The surface this nanobody covered on its target, a bacterial addiction module toxin of the HicA family, was a patchwork of helix, strand and loop. Acidic side chains lined one helix and the loop leading into it, while nonpolar groups, a histidine and several polar loop residues lay alongside.

Target sequence: MPKLPTYKGQEVLQLLLKNGFYIHHQRGSHARLFHKQRSELRVTIPIHNKDLPERTLRYILKQADISEDEFRDLLGK

Starting nanobody: QLQLVESGGGLVQAGGSMRLSCAASRNIRLFVTGWHRQAPGKQRELVAKILYVNLDYADSVKGRFTISRDNTKNTVYLQMNSLKVEDTAVYYCAAYDRKTEETYWGQGTQVTVSS

Modelled complex:
């Protein structure tokens, strides 16, 4: 499995917002996102502008129902 | 390349339901995949499509049709509920490769809605 690039929480947040997610509410250092068309999707993402650990990024993508391949494609890689 | 095979069409009464399937010969997760239809004397029109996590529907089918995908089976589905006579058409599965800008089409399946 190829290693995922390093991304900041804000960068991942912006990608999700462009793909049908919206901020439902913010709780401390994390935002809770829902999807406009997929009501079952719930994503929690750190809002600090620091690199996300790889494990955290994978968990966020799983919550968003975005595969690693789809994520790379969305980023143009 | 990529082969698409539709199934599930047929005759159904107005108000009824029908589920179309489109089996792909390989993984289609990165394709823009979906369904188009062509009624007699009309141009082919988009019905529904999937791109990543996003879904898109024609206004005429919103709330009645649901597109879904099973990536383990390389299959795209169209669940059609509350069918109307105006839904009568040949339904085509399509997959668009954004890298090559090529569109692959199935052979089509007839859906006929009788009143």
């Amino acid at each position: 499995m190829p290693k995922l690039p390093t991304y900041k929480g804000q960068e991942v947040l912006q990608l999700l917002l462009k793909n049908g997610f919206y901020i439902h509410h913010q709780r401390g250092s994390h935002a809770r996102l829902f999807h406009k068309q997929r009501s079952e999707l719930r994503v929690t993402i750190p809002i600090h502008n620091k690199d996300l650990p790889e494990r955290t990024l994978r968990y966020i993508l799983k919550q968003a129902d975005i595969s690693e391949d789809e994520f790379r494609d969305l980023l143009g890689k | 390349q990529l082969q698409l095979v539709e199934s599930g069409g047929g005759l159904v009464q107005a108000g009824g339901s029908m589920r179309l399937s489109c089996a792909a010969s390989r993984n289609i997760r990165l394709f823009v995949t979906g369904w188009h239809r062509q009624a007699p004397g009309k141009q082919r029109e988009l019905v529904a499509k999937i791109l990543y996590v996003n879904l898109d529907y024609a206004d005429s089918v919103k709330g009645r049709f649901t597109i879904s995908r099973d990536n383990t089976k390389n299959t795209v589905y169209l669940q059609m509920n509350s069918l109307k006579v105006e839904d009568t058409a040949v339904y085509y599965c399509a997959a668009y490769d954004r890298k090559t800008e090529e569109t692959y089409w199935g052979q089509g399946t007839q859906v006929t809605v009788s009143s």

Every structure and every verdict on binding here came from a prediction, with nothing measured. Residues are numbered sequentially along each chain, without an antibody numbering scheme.

In the starting model, the binder's R29 in CDR1 and R69 in the framework formed salt bridges with target E70, and binder L30 rested against target D69 and E70. From CDR2, Y52 lay on the acidic helix, V53 met target F21 and H35, N54 hydrogen-bonded to target N19 and H35, and the backbone of L55 bonded to target Q37. Each step was built on the best design so far and compared with it.

Step 1, V53I+N54L in CDR2, was expected to hurt. The variant had no reliable pose. Isoleucine added bulk where valine had fitted against target F21 and H35, and leucine could not make asparagine's hydrogen bonds to target N19 and H35. Either change could have been responsible.

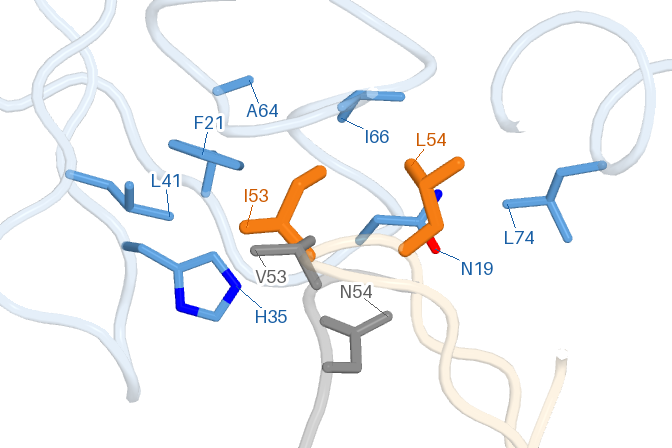
V53I+N54L near target N19, F21 and H35, with old side chains in gray, new ones in orange and target residues in blue. Throughout, dashed lines are the polar contacts of just the one model drawn; only those that persist from model to model count as bonds in the text.

Step 2 tried R29N+N54D, which was also expected to hurt. Binder R29 had hydrogen-bonded to target S67 besides pairing with E70, and asparagine is shorter and uncharged. Aspartate at 54 made the binder more negative still, plausibly a poor match for an acidic surface, though no dependable pose emerged to confirm it.

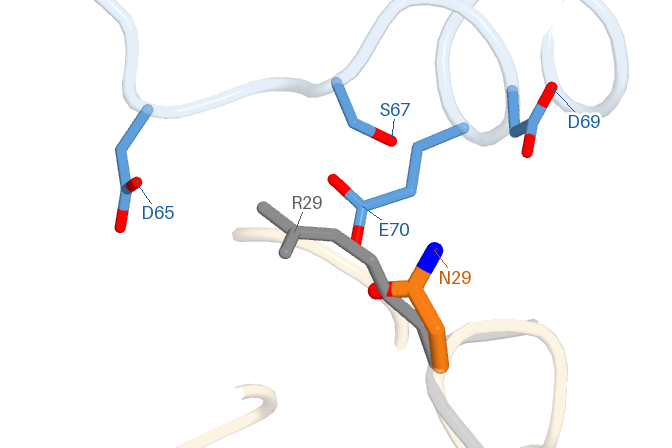
R29N beside target D65, S67, D69 and E70.

In step 3, R29A+V53D was expected to hurt, and the binder could not be placed with confidence. Alanine gave up the charge that had paired with target E70, while aspartate put a charge where valine had touched target F21 and H35. Burying a carboxylate is usually costly, but the two effects could not be separated.

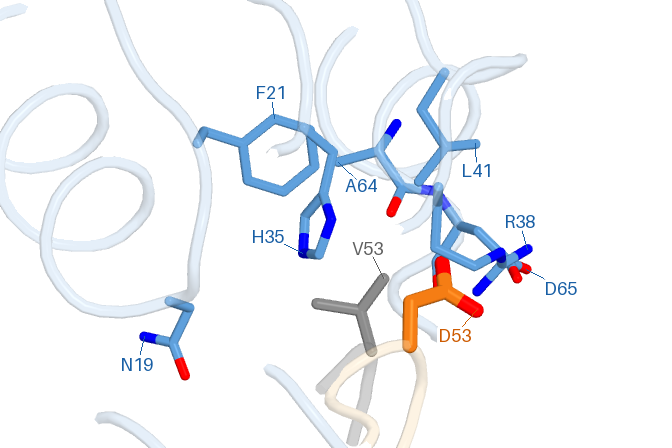
V53D laid onto the earlier design's pose, near target F21, H35 and L41.

Step 4 made a single CDR2 change, L51V, and it was expected to help. Neither leucine nor valine kept steady contact with the target. Elsewhere, binder R29 lost its hydrogen bond to target S67, and binder N54 let go of target N19. These contacts did not explain the gain, although a smaller, branched residue may have altered how the loop sat. L51V was carried forward.

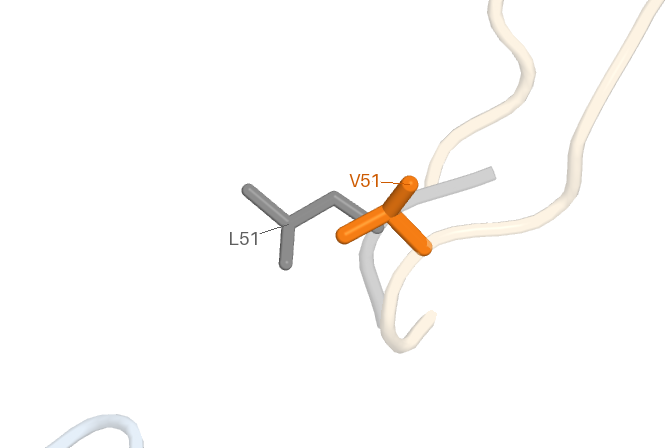
L51V, with no target residue close enough to draw.

Step 5 combined Y52F+Y96K, a pair expected to help. Phenylalanine still lay against target E70, D73 and L74, without the hydroxyl that had bonded to D73. Position 96 in CDR3 made no steady contact before or after, but nearby binder R98 gained a salt bridge to target D69 and settled against E70. Drawing CDR3 onto the acidic helix may have been the benefit, though neither change could be credited alone. Both were kept.

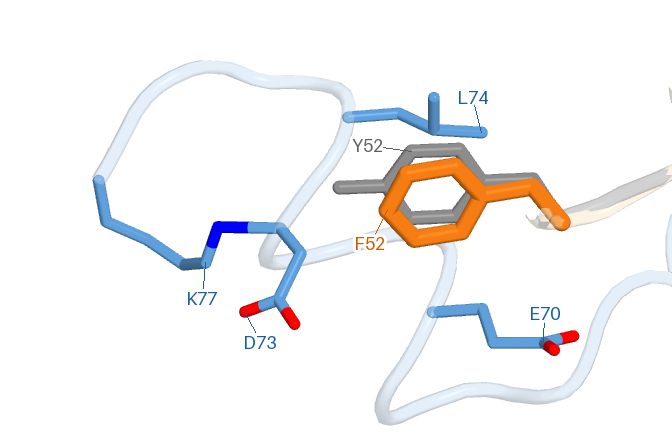
Y52F beside target E70, D73, L74 and K77.

Step 6, V53I on its own, was expected to hurt badly. Isoleucine still touched target F21 and H35 and also reached N19, but valine's backbone hydrogen bond to target R38 was gone. Binder N71 lost its bond to target D65, and binder R98 came away from target D69 and E70. One extra carbon in a snug site seemed enough to disturb distant parts of the interface.

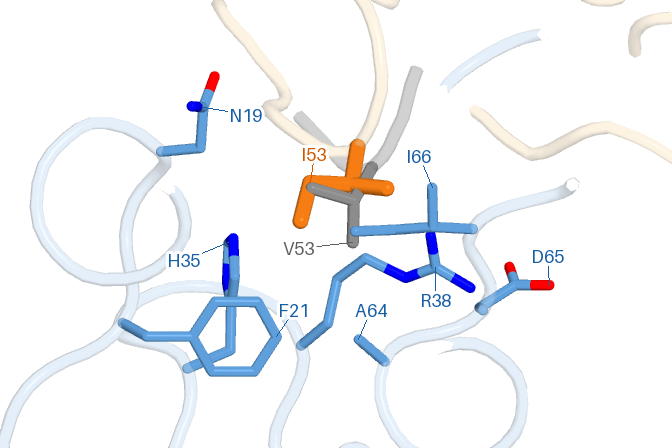
V53I among target N19, F21, H35 and R38.

With T33V+D56E, step 7 was expected to hurt a great deal. Neither T33 in CDR1 nor D56 in CDR2 had touched the target steadily, and the variant lacked a trustworthy pose, so contacts offered no explanation. One or both residues may have supported the shape of the loops.

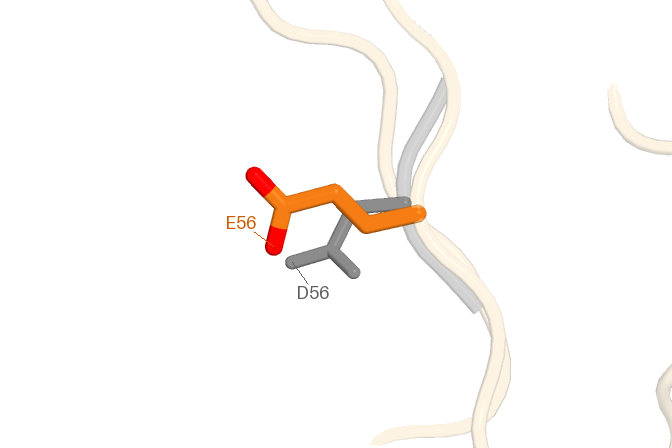
D56E, with no target residue within drawing range.

Step 8 brought F52M+N54Q and was expected to hurt. Methionine met the same target residues as the ring had, E70, D73 and L74. Glutamine leaned on target N19 and hydrogen-bonded to it, in place of asparagine's bond to H35, while binder V53 lost its backbone bond to target R38. Two flexible side chains may have held CDR2 less firmly.

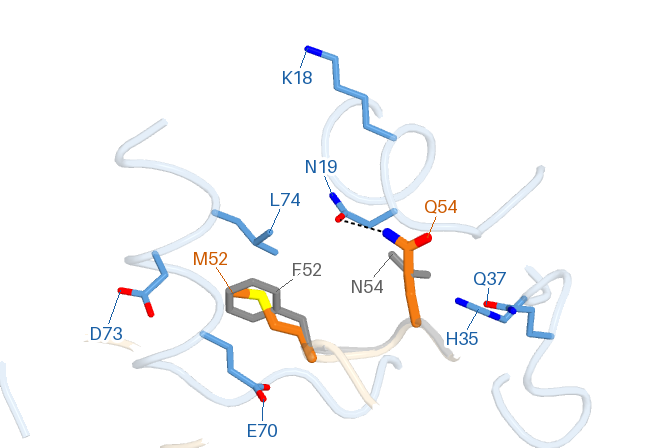
F52M+N54Q with target N19, H35, E70, D73 and L74.

R29E+F52Y, in step 9, was expected to hurt severely, and no convincing pose was found. In the best design so far, binder R29 formed salt bridges with target D65 and E70 and bonded to the D65 backbone. Glutamate would have faced those acids with a like charge. That made it the likelier culprit, since tyrosine at 52 had been accommodated earlier, though it was not tested alone.

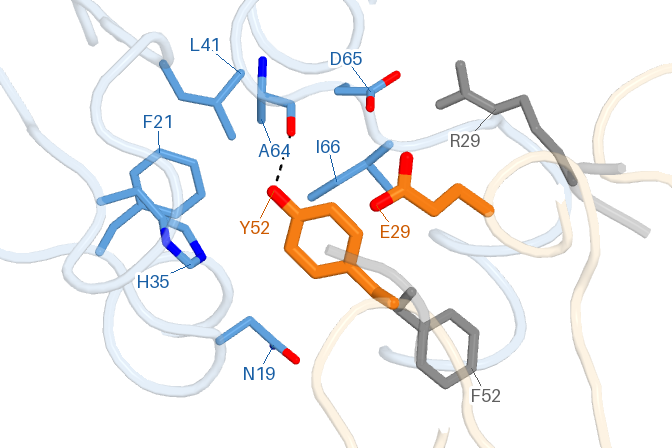
R29E+F52Y, shown with target residues including F21, H35, D65 and I66.

Step 10 changed two CDR2 neighbors, N54L+L55I, and was expected to hurt considerably. Leucine at 54 removed the group that bonded to target H35. Binder L55 had rested on target Q37 and R38, with a backbone bond to Q37, and isoleucine's branch close to the backbone may have fitted there poorly. The new pose was too uncertain to tell.

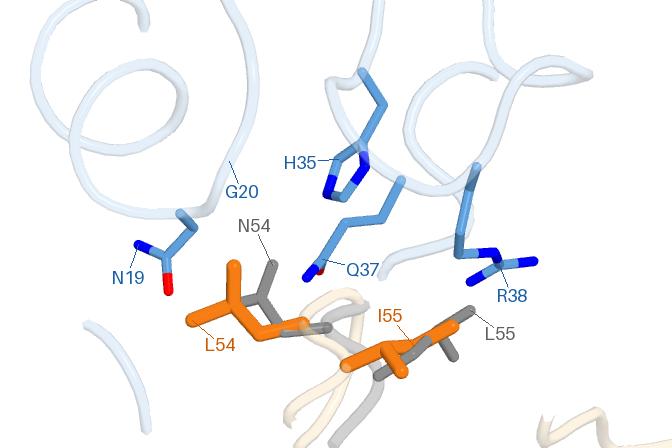
N54L+L55I near target N19, H35, Q37 and R38.

Step 11 also changed two CDR2 residues, F52I+N54L, and was expected to help. Isoleucine kept contact with target E70 and L74 and exchanged D73 for the nonpolar I66. Leucine lay against target N19, giving up the hydrogen bond to H35, and the backbone bond of binder V53 moved from target R38 to H35.

A closer hydrophobic fit was a reasonable reading. N54L had appeared in two losing pairs, so its company evidently mattered, but neither change was isolated here. Both joined the best design so far.

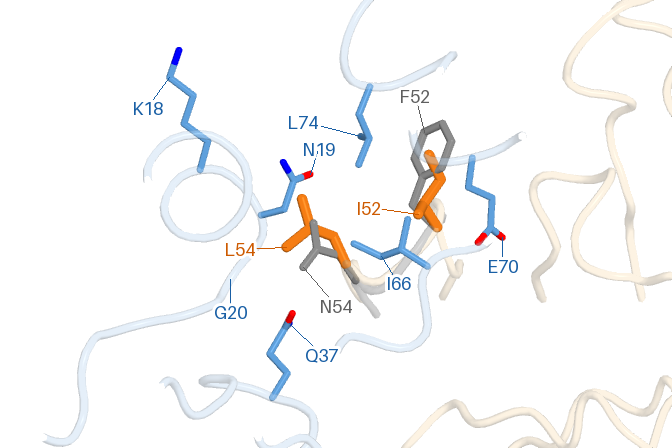
F52I+N54L with target N19, I66, E70 and L74.

In step 12, L55I+K99R was expected to hurt substantially. Isoleucine held on to target Q37 but no longer touched R38, and arginine in CDR3 failed to keep lysine's salt bridge to target D69. Binder V53 left target F21 for D65, and binder R69 lost its bridge to D65. Renewed contact between binder L30 and the acidic helix apparently did not compensate, nor did separating binder R69 from the like-charged target R38. Two conservative substitutions had rearranged much of the modelled interface.

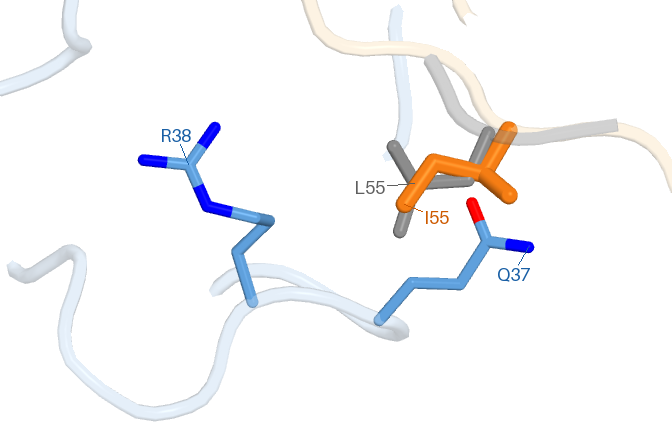
L55I beside target Q37 and R38.

Step 13, L54Q+R98H, was likewise expected to hurt a lot. Glutamine stayed against target N19 and even added a hydrogen bond. Binder R98, however, had bridged to target D69 and D73 and lain along E70, whereas histidine only grazed D73, and the bridge from binder K99 to target D69 vanished too. The shorter, mostly neutral histidine probably cost CDR3 its hold on the helix.

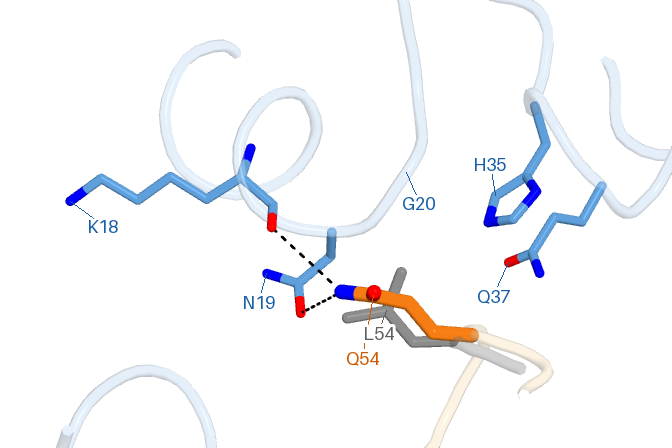
L54Q near target K18, N19 and H35.

Step 14 tested E101G in CDR3, which was expected to make little difference. Neither residue had a lasting contact with the target. Binder R69 was no longer close to target R38, but easing that repulsion brought no clear benefit, and the change was not kept.

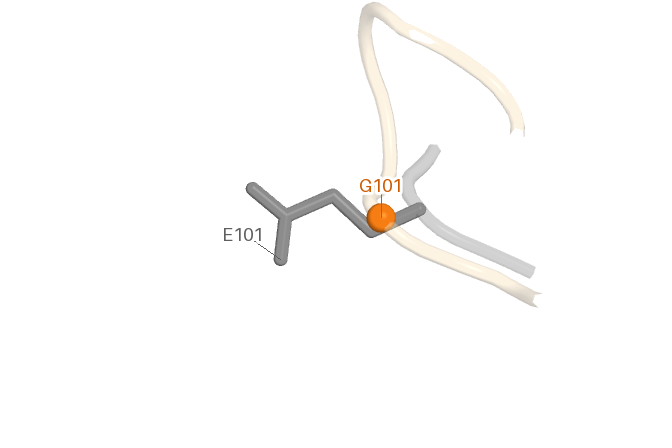
E101G, with no target residue near enough to show.

For step 15, the changes were R29L+L54I, and they were expected to hurt greatly. Leucine could not replace arginine's salt bridges to target D65 and E70, and isoleucine reshaped the side chain that had rested on target N19. With no reliable pose to inspect, the lost charge was only the leading suspect.

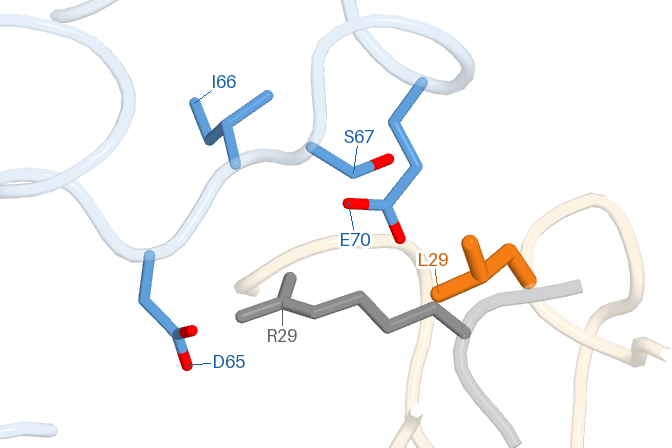
R29L next to target D65, I66, S67 and E70.

The lone change in step 16, I52T, was expected to hurt badly. Isoleucine had nestled against target I66, E70 and L74, and with threonine the binder found no settled position. Threonine branches in the same way but is smaller and polar, which suggested that this site needed more nonpolar surface than it could offer.

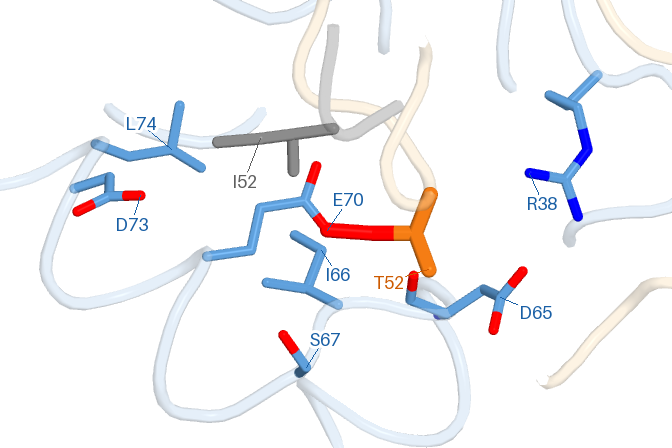
I52T among target I66, E70, D73 and L74.

Step 17 paired R29F+L54G and was expected to hurt heavily. An aromatic ring offered target D65 and E70 no countercharge, while glycine removed the side chain touching target N19 and may have loosened CDR2. The model gave no dependable arrangement from which to apportion the loss.

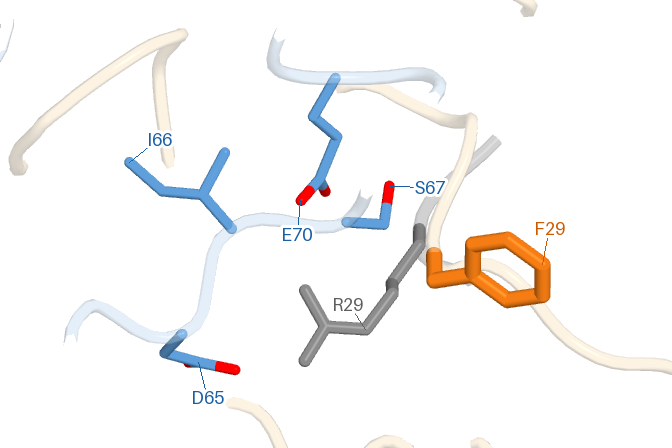
R29F laid onto the earlier design's pose, beside target D65, S67 and E70.

In step 18, the CDR3 pair R98A+K99L was expected to hurt severely. Both original residues had formed salt bridges with target D69, and R98 had another with D73. Neither replacement could do so, and the binder's placement became uncertain, consistent with these charges helping to anchor it.

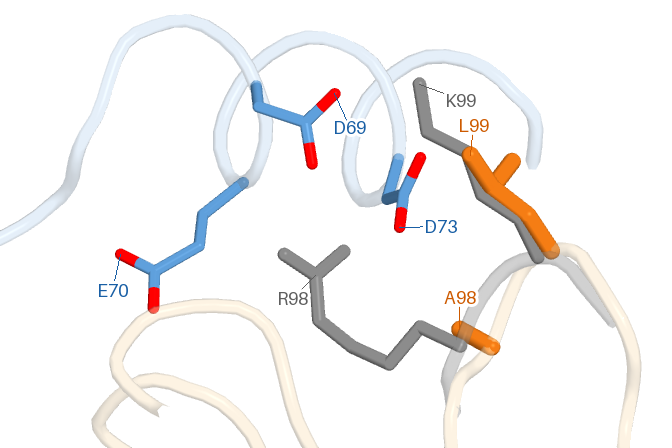
R98A+K99L laid onto the earlier design's pose, with target D69, E70 and D73.

Step 19, R29T+L54Y, was expected to hurt by a wide margin and left no credible pose. Threonine lacked the reach and charge to pair with target D65 and E70, and tyrosine may have been too bulky beside target N19. Every replacement of binder R29 had fared poorly, although each came with a second change.

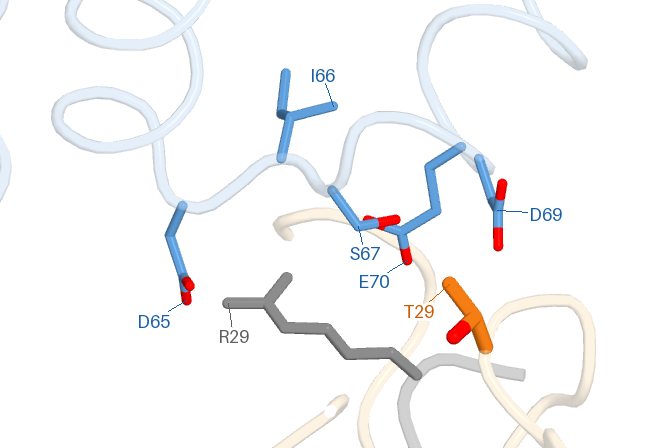
R29T near target D65, S67, D69 and E70.

The best design overall was the one from step 11, carrying L51V+Y52I+N54L+Y96K relative to the start. It was predicted to bind far better than the starting nanobody, with moderate confidence in the modelled interface.

Final nanobody: QLQLVESGGGLVQAGGSMRLSCAASRNIRLFVTGWHRQAPGKQRELVAKIVIVLLDYADSVKGRFTISRDNTKNTVYLQMNSLKVEDTAVYYCAAKDRKTEETYWGQGTQVTVSS

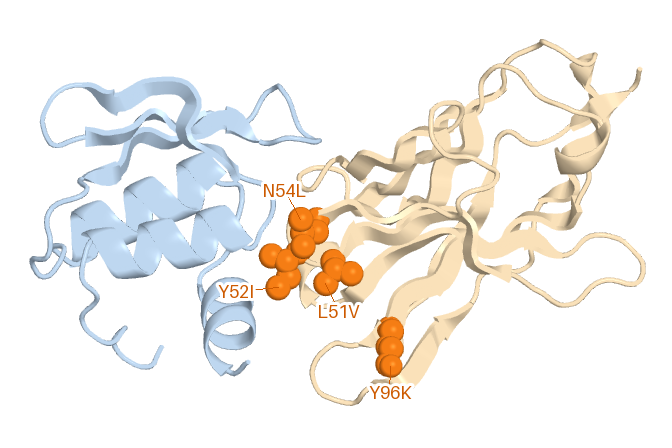
The whole final complex, with the target in pale blue, the binder in pale orange and the side chains that differ from the start as orange spheres.

The predictions favored a binder that met this target's acids with long, positive side chains. Binder R29 and R69 paired with target D65 and E70, binder R98 with target D69 and D73, and binder K99 with target D69. A hydrogen bond from framework N71 to target D65 completed that side of the interface.

In CDR2, they favored aliphatic residues of particular shapes: isoleucine at 52 against target I66 and L74, valine at 53 against target N19, F21 and I66, leucine at 54 on target N19 when accompanied by binder I52, and leucine at 55 along target Q37 and R38. Backbone bonds to target H35 and Q37 tied the loop down. Valine at 51 was preferred even without a steady contact, while lysine at 96 was never assessed alone.

The clearest things to avoid, each shown by a single change, were extra bulk at 53 and a small polar residue at 52. Paired changes also argued against removing or reversing the positive charges facing the acids, and against assuming that isoleucine could stand in for leucine at 55, or arginine for lysine at 99.